# Nanobody design against a YraN family protein

Target, a YraN family protein from Paenibacillaceae: MDETKKAGGASRSGGFDRRKRAGREAEEAAAKYLAAQGYAIIERNWRCRTGEIDLIAADGGVLVFVEVRSRRNPSRFGSAVEAFSSAKQAQVRSVASVYLAMSRQQARPVRFDAIAVTFGRDGSVSELRHIPGAF

Starting nanobody: QVQLQESGGGLVQAGGSLRLSCAASRSRLILIRENWYRQPPGMQRELVATIGSNGRTDYADSVKGRFTISRDRARNTVYLQMNSLKPEDTGVYYCNADYHSRGSYTRILYWGQGTQVTVSS

Predicted structure:
């Protein structure tokens, strides 16, 4: 399986299941965090032909498109948070434009945020980093 | 990279007391608030107490008058004094801390691993 890469003796099925679970857990953690900060959660995993946005939320009058990443701790080589690629940013902006058009909210101010969730060895969240206006 | 380490949990009889500690590693991040949460068996994690960077405190109704959150800035440690403990206070207690990075709007939330509190009747 191409993008989800799984190697190292673990079954490919087991690896994919773990990654799907981690992704859902990270999105849930991000949604709970944003709600606790007073955001209204509008959509999860909103999809159109060109891609998907992990979360769509409102910070008052501002419509916020949120991309969520997860990492396992204690990955010694993968503990650093990295910026989204230019291609991913363009994809997210494209999907957001479709959403705005379909929901007739083109006049509404928008923001693009990133949330990085790091899980500890016990599977619980050890760090959540929220970067408003990340792209 | 802030690491939070809880300690002070254990087994105690109803009516007893425990003091939980949450030691934080030093950081250049700007502290916004520190919190204690608990997770009772089979239930969702719930907020117990909060202390803001300005020292203001707030408590869940179920613990008001029995629990006190405090901070020792010199030791970079937050405490939860738990008095008049009830079996309903049983659970895993987690601290977390909410930070603001210097020079940006980035918010960073850290969690500890938790410490078990068991209150027997």
């Amino acid at each position: 399986m191409d993008e989800t890469k799984k190697a190292g003796g673990a079954s490919r099925s087991g690896g994919f299941d773990r990654r799907k679970r981690a992704g859902r857990e990270a999105e849930e953690a991000a949604a709970k965090y944003l709600a606790a900060q007073g955001y209204a959660i509008i959509e999860r995993n909103w999809r159109c032909r060109t891609g998907e946005i992990d979360l769509i939320a409102a910070d008052g009058g501002v419509l916020v498109f949120v991309e969520v990443r997860s990492r396992r701790n204690p990955s010694r080589f993968g503990s650093a948070v990295e910026a989204f690629s230019s291609a991913k940013q363009a994809q997210v902006r494209s999907v957001a434009s479709v959403y705005l058009a379909m929901s007739r909210q083109q006049a509404r101010p928008v923001r693009f945020d990133a949330i990085a969730v790091t899980f500890g060895r016990d599977g619980s969240v050890s760090e959540l980093r929220h970067i408003p206006g990340a792209f | 990279q802030v690491q939070l380490q809880e300690s002070g949990g254990g087994l105690v009889q109803a009516g007893g007391s425990l003091r939980l500690s949450c030691a934080a590693s030093r950081s250049r991040l700007i502290l916004i608030r520190e919190n204690w949460y608990r997770q009772p068996p089979g239930m969702q994690r719930e907020l117990v107490a909060t202390i803001g960077s300005n020292g203001r405190t707030d408590y869940a109704d179920s613990v008001k008058g029995r629990f006190t959150i405090s901070r020792d800035r010199a030791r970079n440690t937050v405490y939860l004094q738990m008095n008049s403990l009830k079996p309903e206070d049983t659970g895993v207690y987690y601290c977390n801390a909410d930070y603001h990075s210097r020079g940006s709007y980035t918010r960073i939330l850290y969690w500890g691993q938790g410490t078990q509190v068991t209150v027997s009747s």

The site consisted of the target's Ser126–Pro132 strand, loop residue Val125, and helical residues Tyr33, Ala36 and Gln37. The nanobody's CDR3 lay along the strand, with backbone hydrogen bonds from binder Arg107, Leu109 and framework Trp111 to target His130, Leu128 and Ser126, respectively. Numbering runs sequentially along each chain and follows no antibody scheme.

Every structure and binding outcome described here was computed rather than measured.

## CDR3 along the target strand

When D98W+T106Y was introduced in trial 1, predicted binding declined sharply. Binder Asp98 had grazed target Gln37, and Thr106 had rested against target Arg129. The variant could not be placed reliably, so its new contacts were unknown. Either large aromatic side chain may have crowded the interface.

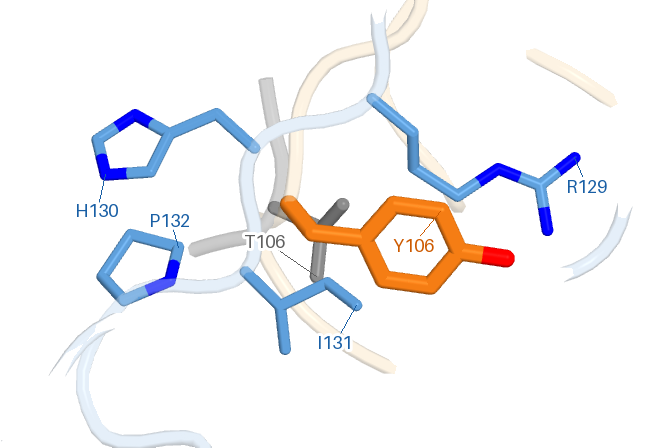
T106Y beside target Arg129–Pro132, with the old side chain gray, the new one orange and target residues blue. These views use one predicted model apiece and draw its polar contacts as dashes; only those that persist from model to model count as bonds in the text.

In trial 2, T106Y+I108Y+Y110T was predicted to bind far less strongly than the best design so far, still the starting nanobody. Binder Ile108 had lain against target Glu127 and Arg129, while Tyr110 packed on Glu127 and hydrogen-bonded to it. No dependable pose emerged. Added bulk at 106 and 108, or the shorter reach of threonine at 110, could have spoiled the fit.

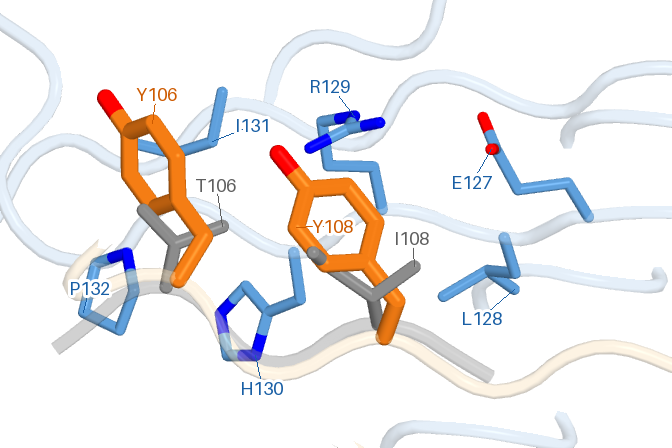
T106Y and I108Y laid onto the earlier design's pose, beside target Glu127–Pro132.

What T106R+L109K did in trial 3 was greatly reduce predicted binding, leaving the pose uncertain. Arginine replaced a binder threonine that had touched target Arg129, possibly bringing like charges together. Lysine could in principle have kept Leu109's backbone bond to target Leu128, but it put a charge in place of a hydrophobic side chain.

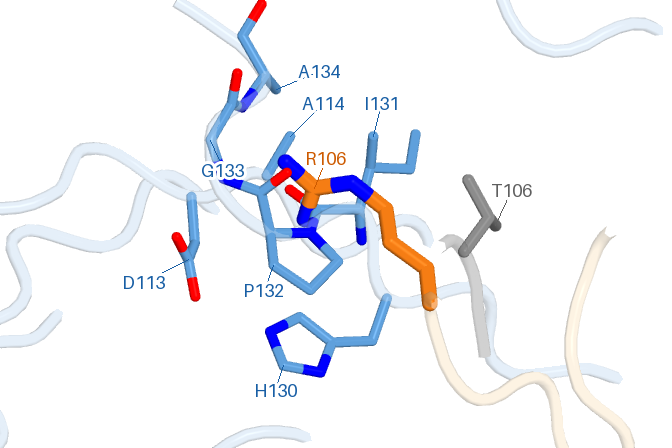
T106R laid onto the earlier design's pose, near target Asp113, Ala114 and His130–Ala134.

The verdict on Y105G+I108L+Y110S in trial 4 was much weaker predicted binding. Glycine removed the binder ring that had met target Pro132, serine removed the ring on target Glu127, and leucine reshaped the side chain between them. Lost packing was a plausible cause, though there was no trustworthy pose to confirm it.

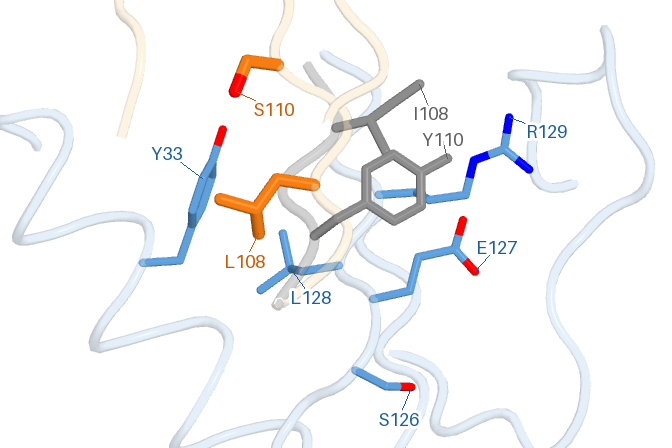
I108L and Y110S with target Tyr33 and Ser126–Arg129.

With T106L+R107N in trial 5, predicted binding fell steeply. Besides its backbone bond, binder Arg107 had made a hydrogen bond to target Gln37, which the shorter asparagine might not reach. Leucine also enlarged the side chain next to target Arg129. The modelled complex was too uncertain to implicate either substitution.

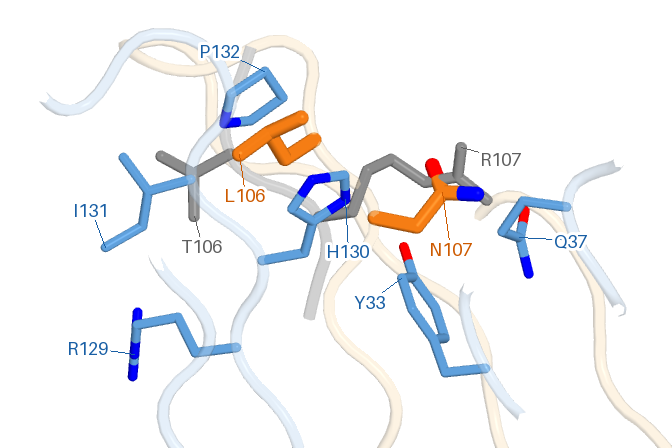
T106L and R107N laid onto the earlier design's pose, with target Tyr33, Gln37 and Arg129–Pro132.

The T106N+L109F variant of trial 6 was expected to bind far more weakly than the best design so far, and it had no clear pose. Binder Thr106 and Leu109 had met target Arg129 and Leu128. Asparagine suits strands less well than threonine, and a rigid phenylalanine ring might have hindered the close approach that backbone pairing requires.

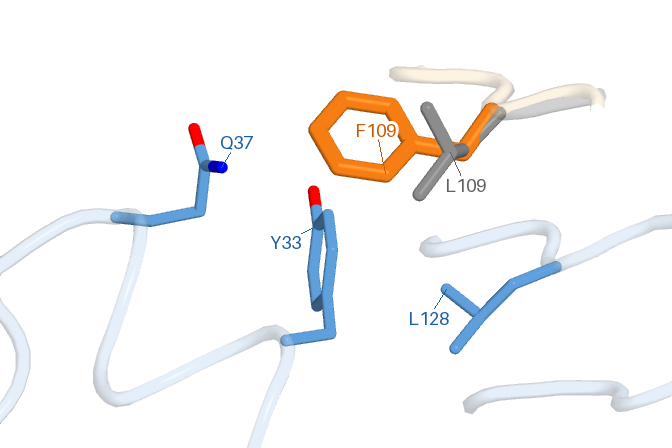
L109F with target Tyr33, Gln37 and Leu128.

In trial 7, I108Q+L109W cut predicted binding heavily. Glutamine replaced the branched, hydrophobic binder side chain lying on target Glu127 and Arg129, and tryptophan added bulk at the residue paired with target Leu128. Either might have disturbed the pairing, but the variant's placement was unresolved.

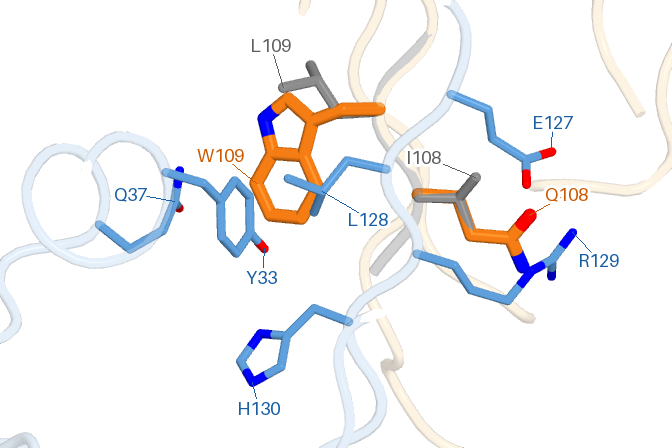
I108Q and L109W laid onto the earlier design's pose, with target Tyr33, Gln37 and Glu127–His130.

For T106W+R107M+Y110L in trial 8, the computed verdict was greatly reduced binding, without a credible pose. Methionine and leucine lacked the polar groups with which binder Arg107 and Tyr110 had bonded to target Gln37 and Glu127. Tryptophan also put a large ring beside target Arg129, and these effects could not be separated.

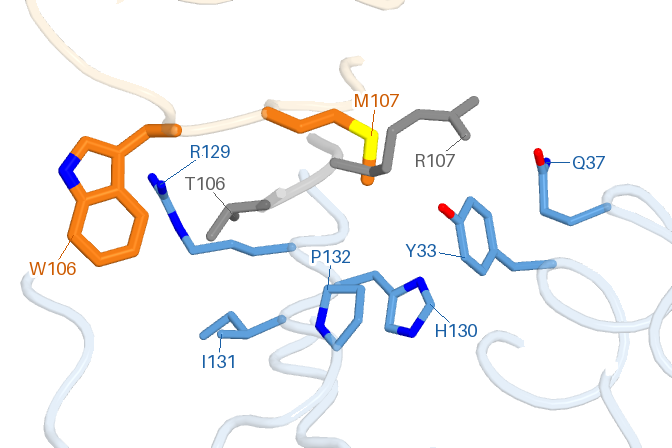
T106W and R107M laid onto the earlier design's pose, with target Tyr33, Gln37 and Arg129–Pro132.

When Y105F+I108L was introduced in trial 9, predicted binding declined. Both substitutions were conservative: the binder ring on target Pro132 lost its hydroxyl, and the side chain on target Glu127 and Arg129 moved its branch point. Isoleucine's greater preference for strands may have mattered, but the old contacts offered no clear explanation and the new pose was unreliable.

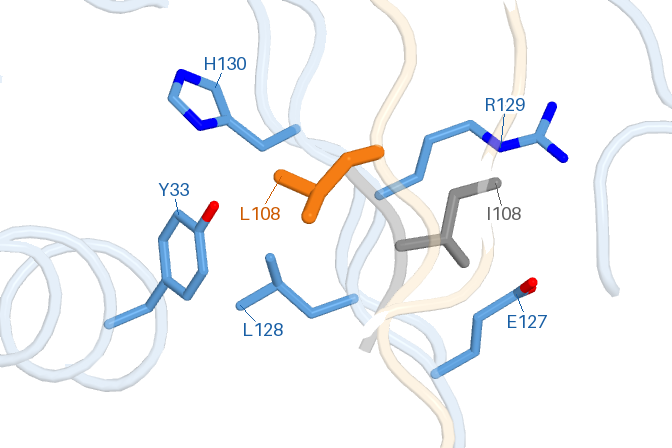
I108L with target Tyr33 and Glu127–His130.

## Where CDR3 meets the target helix

Trial 10's R107H+Y110R variant was predicted to bind much less strongly than the best design so far. Histidine shortened the binder side chain that had reached target Gln37. Arginine at 110 could in principle have formed a salt bridge with target Glu127, but it displaced the tyrosine ring packed there, and no convincing complex emerged.

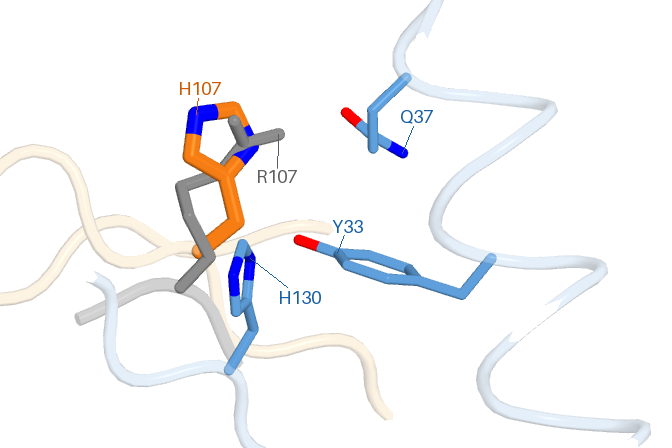
R107H laid onto the earlier design's pose, with target Tyr33, Gln37 and His130.

On its own, R107K lowered predicted binding in trial 11 and left the pose in doubt. Lysine kept the positive charge of binder Arg107, which had bonded to target Gln37 and His130, so charge alone was evidently insufficient. Arginine's flat end group may have fitted better. None of the substitutions up to this point was carried forward.

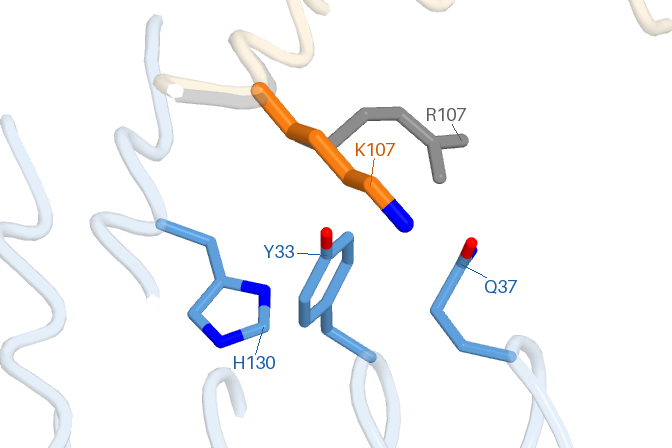
R107K with target Tyr33, Gln37 and His130.

The verdict on E34T+D98L+T106S in trial 12 was improved predicted binding, and the variant became the best design so far. Binder position 34, in CDR1, made no lasting target contact before or after. Leu98 brushed target Tyr33 as well as Gln37, and Ser106 packed on target Ile131, whereas threonine had packed on Arg129.

Elsewhere, binder Arg33 gained a hydrogen bond to target Gln37, and binder Tyr110 lost its bond to target Glu127. Removing two acidic side chains may have freed Arg33 to face the target, though no single substitution could be credited.

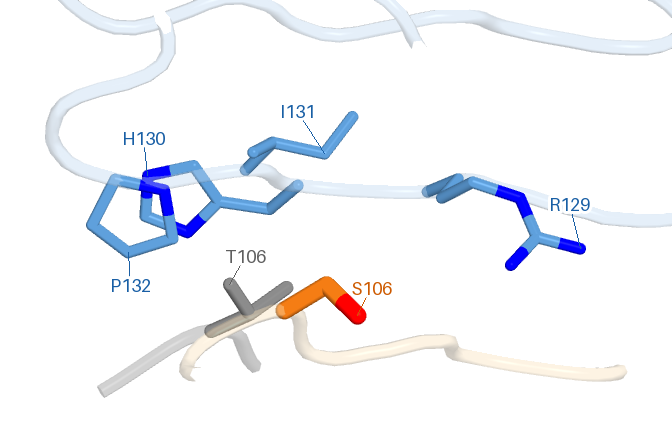
T106S with target Arg129–Pro132.

When L98R was added to that design in trial 13, predicted binding dropped sharply, and the substitution was discarded. Binder Leu98 had only lightly touched target Tyr33 and Gln37, yet arginine left no reliable pose. A long, charged side chain may have crowded this spot or repelled binder Arg33. Crowding would also fit the result with tryptophan in trial 1.

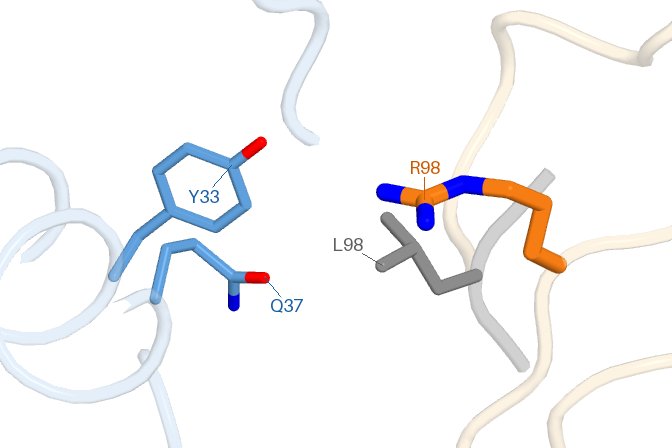
L98R laid onto the earlier design's pose, with target Tyr33 and Gln37.

## CDR3 around target Pro132

The Y105V variant of trial 14 was predicted to bind far more strongly than the best design so far, and it took that design's place. By this stage binder Tyr105 made only glancing contact with target Pro132, whereas valine packed against it. The compact side chain probably sat more easily beside the proline ring than tyrosine had.

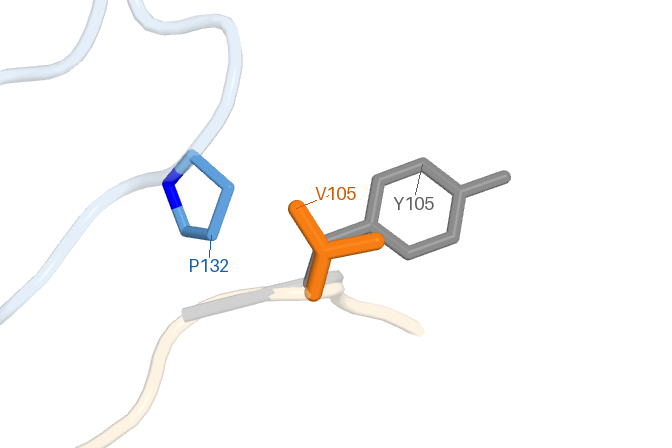
Y105V with target Pro132.

What V105R+R107Y did in trial 15 was raise predicted binding further, and both substitutions were kept. Binder Arg105 only skimmed target Ile131 and Pro132, but Tyr107 now packed on Pro132 while retaining the backbone bond to target His130. Binder Ser106 also gained a hydrogen bond to target Arg129. Tyrosine seemed to take over valine's role of covering the proline, although neither substitution was tested alone.

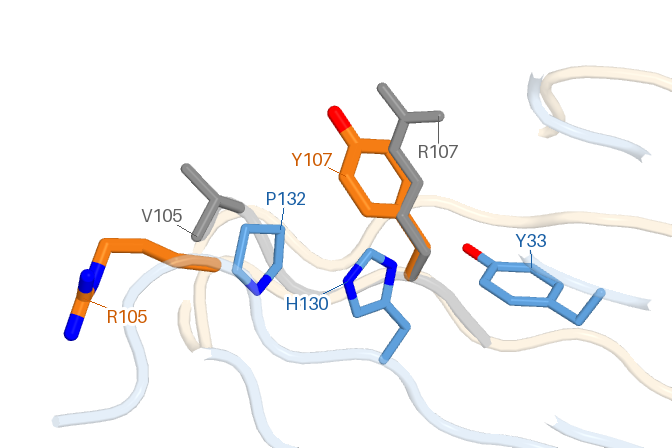
V105R and R107Y with target Tyr33, His130 and Pro132.

## The complex as a whole

The best design overall came from trial 15 and carried E34T+D98L+Y105R+T106S+R107Y relative to the start. It was predicted to bind far more strongly than the starting nanobody, with a confidently modelled interface.

Final nanobody: QVQLQESGGGLVQAGGSLRLSCAASRSRLILIRTNWYRQPPGMQRELVATIGSNGRTDYADSVKGRFTISRDRARNTVYLQMNSLKPEDTGVYYCNALYHSRGSRSYILYWGQGTQVTVSS

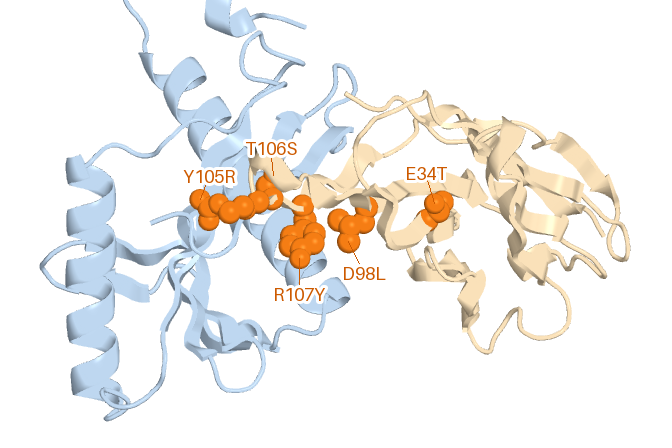
The whole final complex, with the target pale blue, the binder pale orange and side chains that differ from the start as orange spheres.

## What this target wants from a binder

The predictions favored a binder strand paired through its backbone with target His130, Leu128 and Ser126, using positions 107, 109 and 111. Along it, they favored keeping Ile108 against target Glu127 and Arg129, leucine at 109, the Tyr110 ring on Glu127, and Trp111 on Val125 and Ser126. Every variant altering 108, 109 or 110 had weaker predicted binding, though each carried several substitutions. Tyr110's hydrogen bond appeared dispensable.

They also favored packing on target Pro132, whether from valine at binder 105 or tyrosine at 107 alongside Arg105. At 106, a small hydroxyl-bearing side chain suited target Arg129 and Ile131. Near the helix, the favored arrangement was binder Arg33 bonded to target Gln37, with leucine at 98.

The clearest substitutions to avoid were arginine at 98 and lysine at 107, each of which lowered predicted binding on its own. Tryptophan at 98 and anything larger than threonine at 106 also looked unfavorable, but were tested only in combination.